# Side-chain recognition between a helical minibinder and an ArnR1-like protein

The target is an archaeal ArnR1-like winged helix-turn-helix domain-containing protein: MNIRLEENGELPATKPGVSRRRRSWHDILLRILKTAQKGERKTRMMKAVGMSYSQLMRYLSALKEADFISEKSGVWKTTKKGFHVIEACEICQRLVEEVS

The starting binder has 77 residues: SPILIVIELQYAVFEVLKKYFKAKGEEGKEKIYKKLKEKFKKIIEDVKKRLKKKFPDNPKIKKLVKKLVEVFVKIIQ

The two are predicted to dock like this:
Amino acid sequence: MNIRLEENGELPATKPGVSRRRRSWHDILLRILKTAQKGERKTRMMKAVGMSYSQLMRYLSALKEADFISEKSGVWKTTKKGFHVIEACEICQRLVEEVS
Amino acid sequence: SPILIVIELQYAVFEVLKKYFKAKGEEGKEKIYKKLKEKFKKIIEDVKKRLKKKFPDNPKIKKLVKKLVEVFVKIIQ
């Protein structure tokens, strides 16, 4: 592993301990499903989710196989099953709020 | 703590979904789905007991847990 020094020769100031489960595949999956609810093209999804083409296609392929997203003529749209995944996650978040 | 109980539930939900996701194209997936459904039911029953102990008269929590079960069944059907 190579840690690239900044131009002034110092290590990056970002602390590793700030990261959490925010970048889990669950979080990425939800962002894709939410972005595609009304139908969306790949290039717009890349910008909305903030990932490369190859990364996005990996997720879209898996989501399509699971029937959480469908594709027709270049437009990707969250299925009814995909919407229920979003809904399940929202219910969990509301439970967190109720027990806080 | 009650927050920890819900975080454990949230994690368990996503782990079951992840396994469902991986099993989608596998031979014998119906047997895997049945086992995942049974595992989820056990997890939800445990969470229901622990939350009921902490919040015995909270109808919002009861309603949300019931709704989560209903939604999850629709996902893995």
């Amino acid at each position: 592993m190579n840690i690239r020094l900044e131009e002034n020769g110092e290590l990056p100031a970002t602390k590793p301990g700030v990261s959490r489960r925010r970048r889990s595949w669950h979080d990425i999956l939800l962002r894709i499903l939410k972005t595609a609810q009304k139908g969306e093209r790949k290039t717009r999804m890349m910008k909305a989710v903030g990932m490369s083409y190859s990364q996005l296609m990996r997720y879209l392929s898996a989501l399509k196989e699971a029937d959480f997203i469908s594709e027709k003529s270049g437009v990707w749209k969250t299925t009814k099953k995909g919407f229920h995944v979003i809904e399940a996650c929202e219910i969990c978040q509301r439970l967190v709020e109720e027990v806080s | 703590s009650p927050i920890l109980i819900v975080i454990e539930l949230q994690y368990a939900v996503f782990e079951v979904l992840k396994k469902y996701f991986k099993a989608k194209g596998e031979e014998g997936k119906e047997k895997i789905y049945k086992k995942l459904k049974e595992k989820f039911k056990k997890i939800i029953e445990d969470v229901k007991k622990r939350l009921k102990k902490k919040f015995p008269d909270n109808p919002k929590i009861k309603k949300l847990v019931k709704k989560l079960v209903e939604v999850f069944v629709k996902i893995i059907q």

The site is mostly helical. On the target, Trp25, His26, Leu29 and Leu30 form one part, Ala62 to Ala66 and the loop residue Phe68 another, and a long stretch from Lys81 to Ser100 the rest. The binder meets this surface with its first and third helices. All structures and outcomes here are predicted by a model, and none is measured. Each design is compared with the parent sequence, meaning the best one up to that point.

1. Ile75→Trp is predicted to be severely damaging. In the binder's third helix, Ile75 rests against the target's Phe68, His84 and Val85. Tryptophan keeps these neighbors and reaches target Lys81, but the binder shifts, and its Lys24 and Lys67 part from target Glu65 and Ile91, respectively. The indole seems too large to fit without displacing the binder, and Ile75 stays.

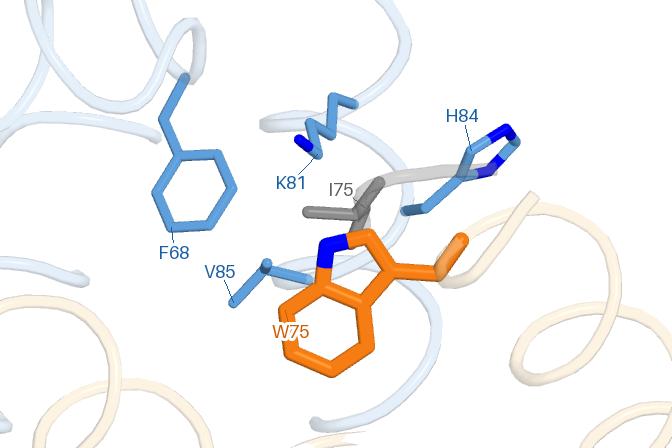
Ile75→Trp by target Phe68, Lys81, His84 and Val85, with the old binder overlaid on the new pose; in close-ups the old side chain is gray, the new one orange and the target blue. Here and below, any dashes link polar atoms that lie close in one sampled model; only those that persist from model to model count as bonds in the text.

2. With Phe21→Ile, the modelled interface improves. The phenyl ring, on the binder's first helix, lies against target Ala62, Leu63, Ala66 and Phe68. Isoleucine keeps Ala62 and Phe68, gives up the others and meets Trp25. A compact, branched side chain may suit this nonpolar patch better than a flat ring. The design becomes the parent sequence.

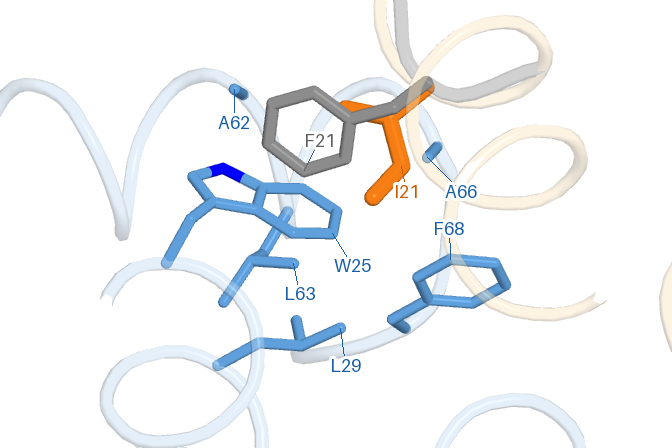
Phe21→Ile among target Trp25, Leu29, Ala62, Leu63, Ala66 and Phe68, with the old binder overlaid on the new pose.

3. Tyr33→Ala comes out ahead in the prediction and is carried forward. Neither residue, in the binder's second helix, has a lasting contact with the target. Elsewhere, the backbone of binder Gly25 gains a hydrogen bond to target Glu65, and binder Lys29 settles against Glu65 and Ala66, while binder Tyr20 loses its hydrogen bond to target Lys81. The benefit is presumably indirect: removing the ring may let the nearby loop approach the target.

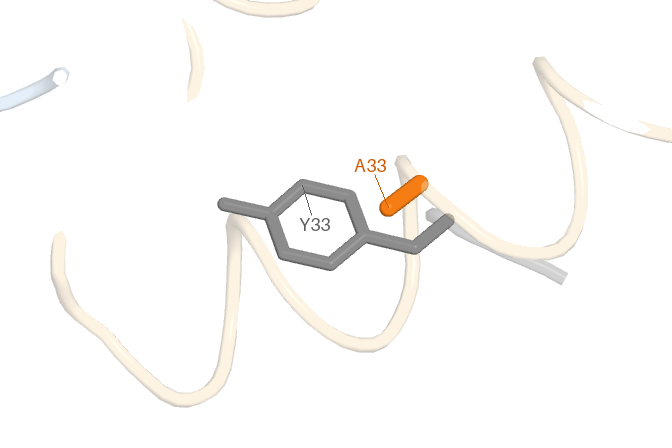
Tyr33→Ala, with no target residue near enough to draw.

4. Lys22→Arg leaves predicted affinity about the same. Neither basic side chain engages the target steadily from this point on the first helix, and the charge is conserved. Binder Ile21, which also touches target Leu63 in the current parent sequence, loses that contact at no evident cost. Lys22 remains.

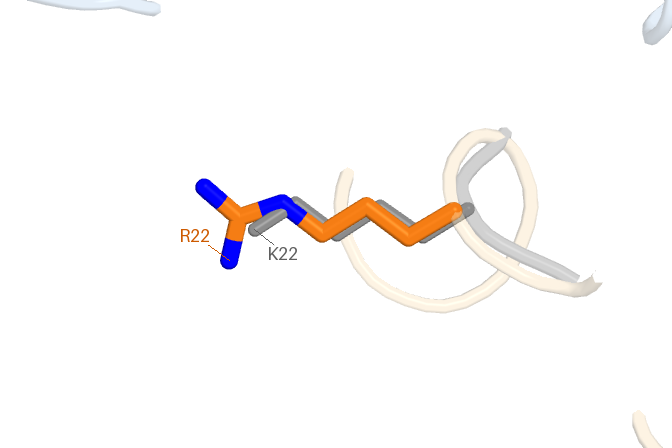
Lys22→Arg, with no target residue within drawing range.

5. Val71→Ile is predicted to be tolerated, without benefit. Both residues sit in the third helix against target His84, Glu87, Ala88 and Ile91. The added carbon finds no new partner, and binder Leu68 loses touch with Ile91. Valine apparently fills the space well enough and is retained.

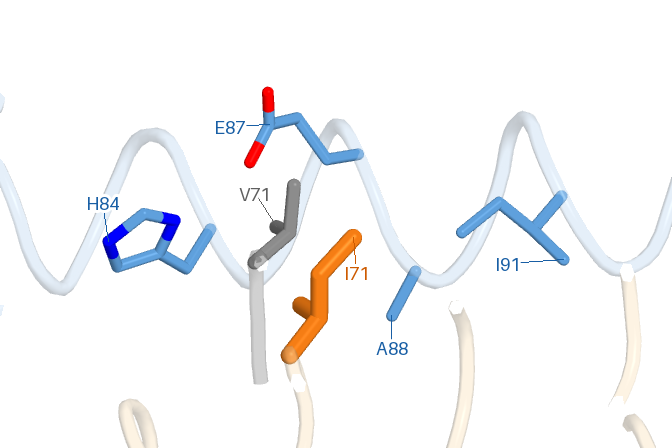
Val71→Ile facing target His84, Glu87, Ala88 and Ile91.

6. For Lys18→Ala, the prediction hardly moves. The lysine extends from the first helix to lie on target Trp25, which alanine only grazes. Binder Pro2 also leaves target Val99, and binder Ile21 leaves Leu63. The lysine's contact with the ring thus appears dispensable, but the parent sequence stands.

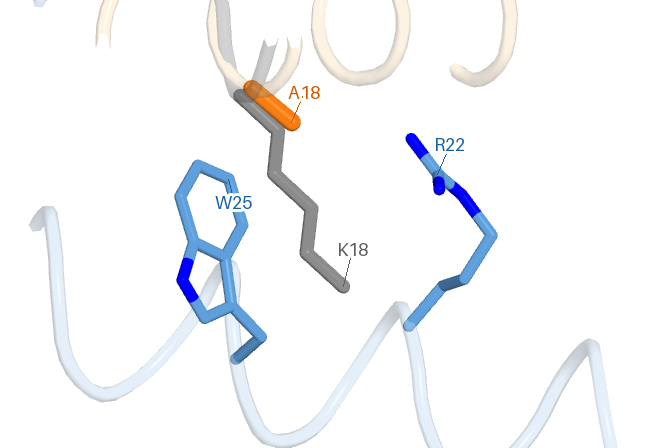
Lys18→Ala near target Arg22 and Trp25.

7. Ile3→Lys makes the binder neither more nor less likely to bind, by the model, and is not kept. Near the binder's amino terminus, isoleucine touches target Ser100, whereas lysine leans on Val96. Binder Ile61 gains target Val99 as binder Leu17 loses Val85. At this edge, lysine can probably pack with its carbon chain and leave its charge in water.

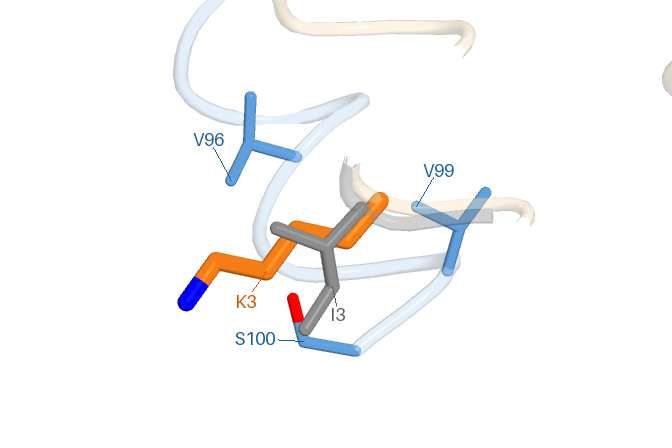
Ile3→Lys beside target Val96, Val99 and Ser100.

8. Pro56→Ser + Val71→Ile finishes level with the parent sequence in the prediction. Binder position 56 lies in a loop and holds no steady target contact with either residue, while Ile71 again keeps the partners of valine. Target Val99 exchanges binder Phe55 for Ile61, which looks like an even trade. Neither mutation is adopted.

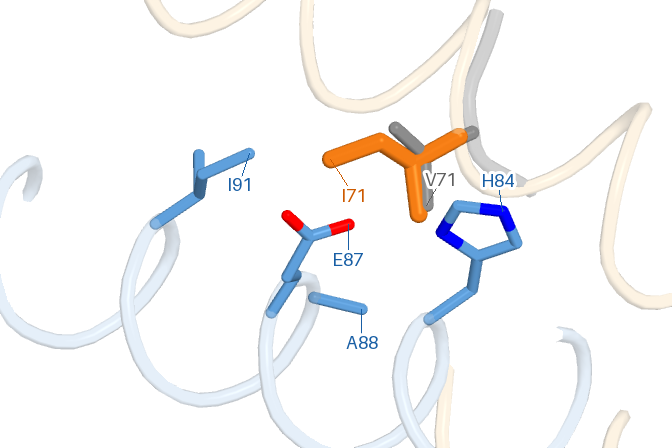
Val71→Ile in the double mutant, with target His84, Glu87, Ala88 and Ile91.

9. Ile75→Val is predicted to be neutral, so isoleucine stays. The shorter residue still reaches target Phe68, His84 and Val85. Other contacts rearrange: binder Tyr20 recovers its hydrogen bond to target Lys81, for example, and binder Pro2 slips off Val99. Set beside design 1, this suggests that the position accepts a little less volume far more readily than much more.

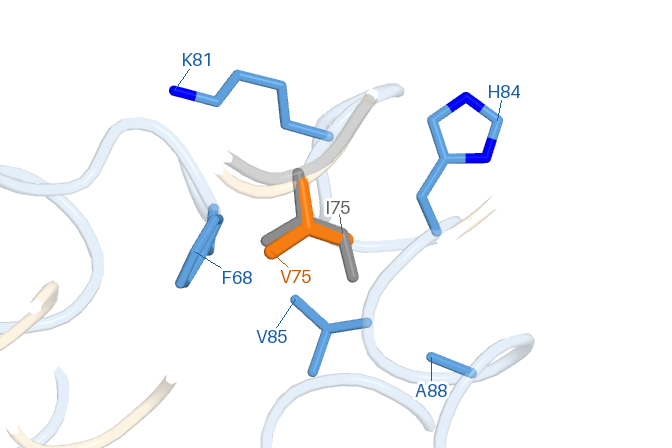
Ile75→Val with target Phe68, Lys81, His84, Val85 and Ala88.

10. The modelled interface deteriorates with Phe14→Lys + Leu64→Ile, and both are dropped. Binder Phe14 lies among target His26, Leu29, Leu30 and Cys89, of which lysine retains only His26. On the third helix, Leu64 touches target Ile91, Arg94 and Leu95, whereas isoleucine touches Leu95 and Glu98. The hydrogen bond from binder Gly25 to target Glu65 also goes. Replacing a ring with a charge in a nonpolar hollow is a plausible cause, but the effects of the two mutations cannot be separated.

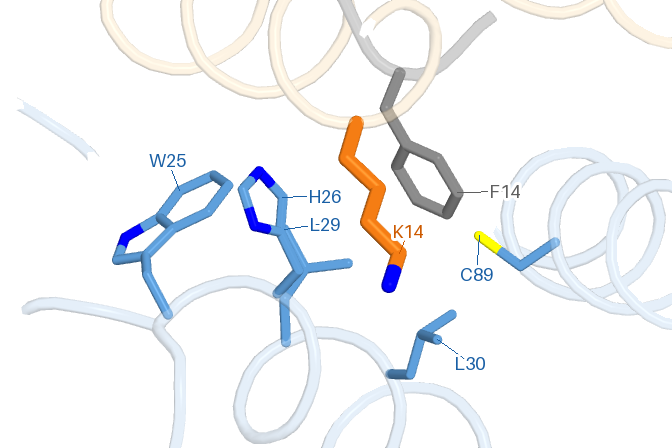
Phe14→Lys by target Trp25, His26, Leu29, Leu30 and Cys89.

11. After Gln10→Tyr, predicted affinity is essentially unchanged. The glutamine, on the first helix, touches target Cys92. Tyrosine keeps that contact, extends to Cys89 and His26, and forms a hydrogen bond with the histidine, while binder Ile21 loses target Leu63. The richer local contacts do not account for the flat result, and Gln10 is retained.

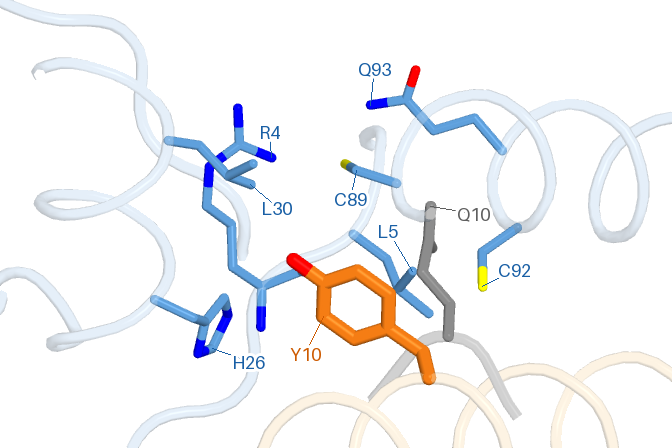
Gln10→Tyr with target Arg4, Leu5, His26, Leu30, Cys89, Cys92 and Gln93.

12. Gln10→Arg + Leu68→Val comes out behind in the prediction and is discarded. Arginine touches target Cys92, as glutamine does. Binder Leu68 reaches from the third helix to target Ala88, Ile91 and Cys92, all of which the shorter valine merely brushes. Loosened hydrophobic packing is the likelier explanation, although the new charge may contribute and neither mutation is tested alone.

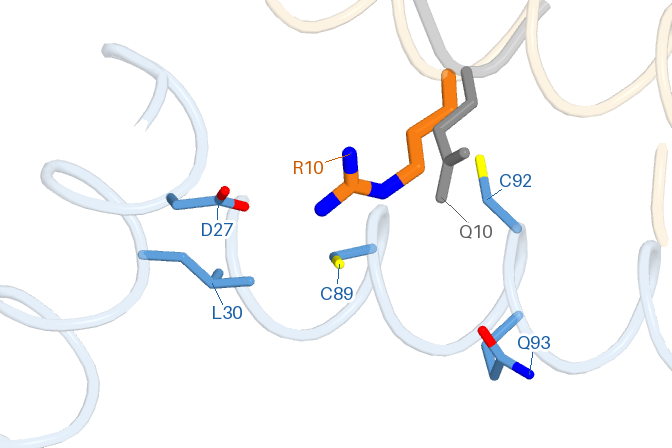
Gln10→Arg near target Asp27, Leu30, Cys89, Cys92 and Gln93.

13. Glu15→Tyr has no appreciable effect on the modelled interface. The glutamate, on the first helix, makes only glancing contact with target Arg22 and His26, and tyrosine finds no stable partner. There seems to be little to lose here and no surface that holds the ring. The parent sequence is unchanged.

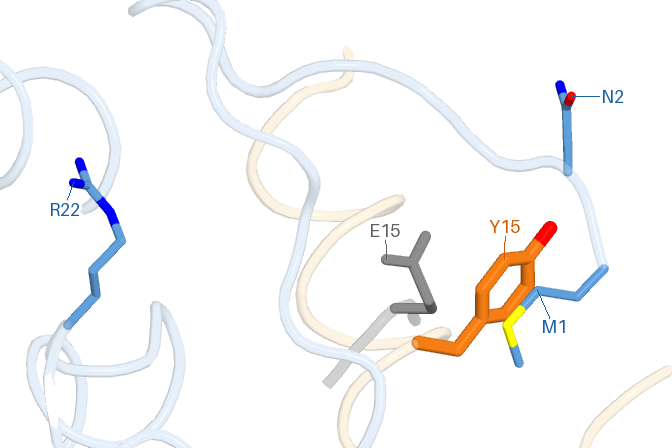
Ile­ss polar Glu15→Tyr shown with target Met1, Asn2 and Arg22.

14. The model rates Ile61→Val about as likely to bind as the parent sequence, which is kept. Either residue, early in the third helix, rests on target Glu98, so the extra carbon of isoleucine appears unnecessary. Binder Val13 gains contact with target Cys92, and binder Ile21 loses Leu63.

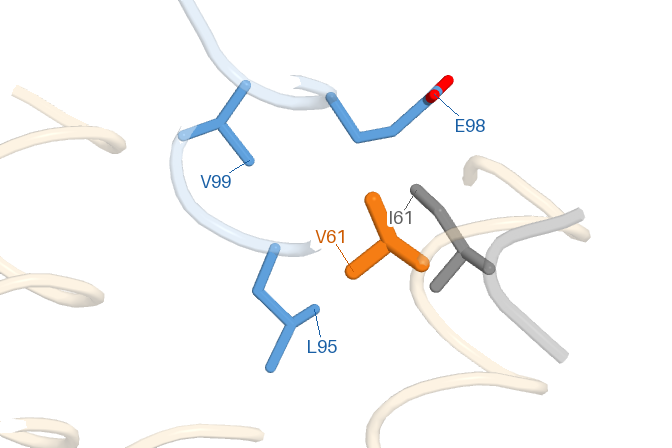
Ile61→Val beside target Leu95, Glu98 and Val99.

15. With Ile21→Tyr, predicted affinity is far lower. In the parent sequence, Ile21 nestles among target Trp25, Leu29, Ala62, Leu63 and Phe68. Tyrosine lies instead against Ala66, Phe68 and Lys81, and the whole binder moves. Its Val6, Phe14 and Leu17 lose target Val99, Leu30 and Val85, respectively, and its Lys24 comes close to the like charge of Lys81. The pocket probably disfavors a ring, as design 2 suggests, and a hydroxyl would be costly to bury there. Isoleucine stays.

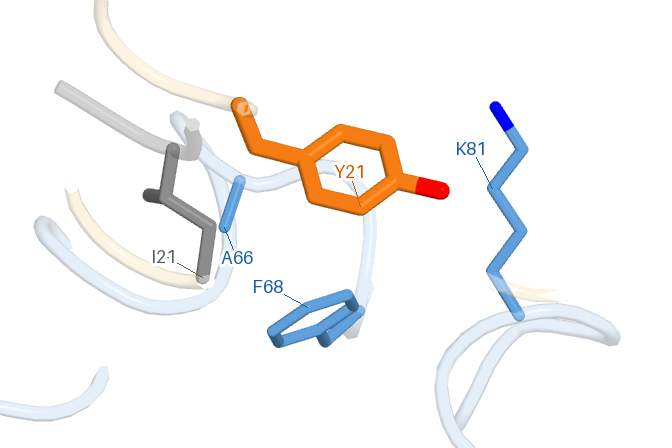
Ile21→Tyr with target Ala66, Phe68 and Lys81, the old binder overlaid on the new pose.

16. Val13→Lys is predicted to be tolerated but offers no advantage, and is not adopted. Valine, on the first helix, scarcely reaches target Cys92, whereas the longer lysine lies along Ala88 and Cys92. Binder Tyr20 regains its hydrogen bond to target Lys81, but binder Phe14 loses Leu30 and binder Ile21 loses Leu29 and Leu63. Gains and losses may cancel.

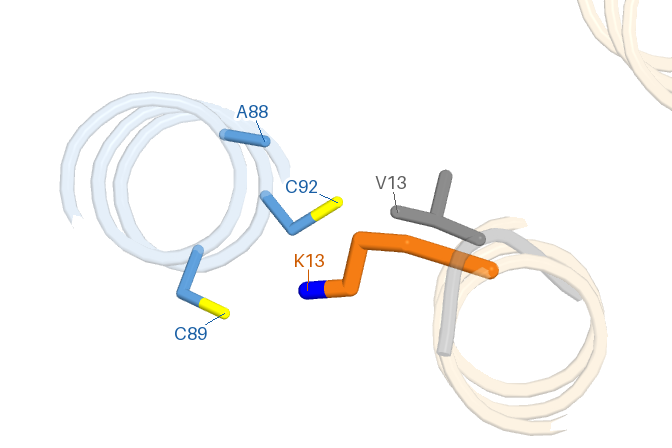
Val13→Lys facing target Ala88, Cys89 and Cys92.

17. Leu9→Phe + Leu17→Ile is predicted to be advantageous and becomes the parent sequence. Both sit on the first helix. Phe9 packs against target Leu95, which leucine only skims. Ile17 trades firm contact with target Val85 for light contact with Leu29, Phe68 and Val85. Binder Phe14 now reaches target Val85 and Ala88, and binder Tyr11 meets His26, though binder Tyr20 leaves Ala66 and binder Leu68 leaves Cys92. The helix may be better seated, but neither mutation can be credited alone.

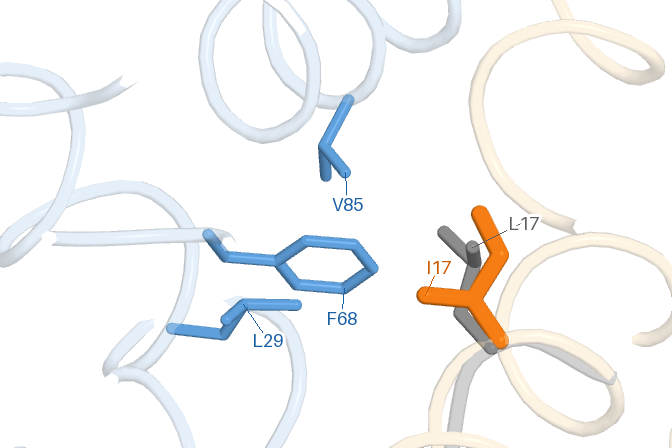
Leu17→Ile among target Leu29, Phe68 and Val85.

Design 17 is the best overall, combining Leu9→Phe + Leu17→Ile + Phe21→Ile + Tyr33→Ala. It comes out far ahead of the starting binder in the prediction, with a confidently modelled interface.

Its sequence is: SPILIVIEFQYAVFEVIKKYIKAKGEEGKEKIAKKLKEKFKKIIEDVKKRLKKKFPDNPKIKKLVKKLVEVFVKIIQ

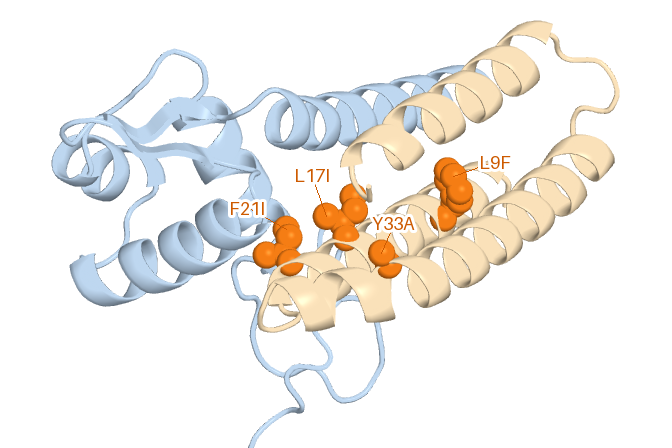
The final complex, with the target pale blue, the binder pale orange and side chains that differ from the start as orange spheres.

Against this target, the predictions favor nonpolar side chains of well-matched size on the binder's first and third helices. Position 21 does best with isoleucine, in the pocket formed by target Trp25, Leu29, Ala62, Leu63 and Phe68. Position 75, against target Phe68, His84 and Val85, takes isoleucine or valine, as does position 71. Paired mutations give less certain support for keeping Phe14 by target Leu30 and Cys89, keeping Leu64 and Leu68 along target Ile91, and placing Phe9 on target Leu95 together with Ile17. Away from the contact surface, alanine is preferred to tyrosine at binder position 33.

Binder positions 3, 13, 15, 18 and 22 accept the substitutions tried, and added contacts at 10 or 13 bring no predicted gain by themselves. The model argues most strongly against tyrosine at 21 and tryptophan at 75, each of which displaces the binder, and more tentatively against a charge at 14 or a shorter side chain at 68.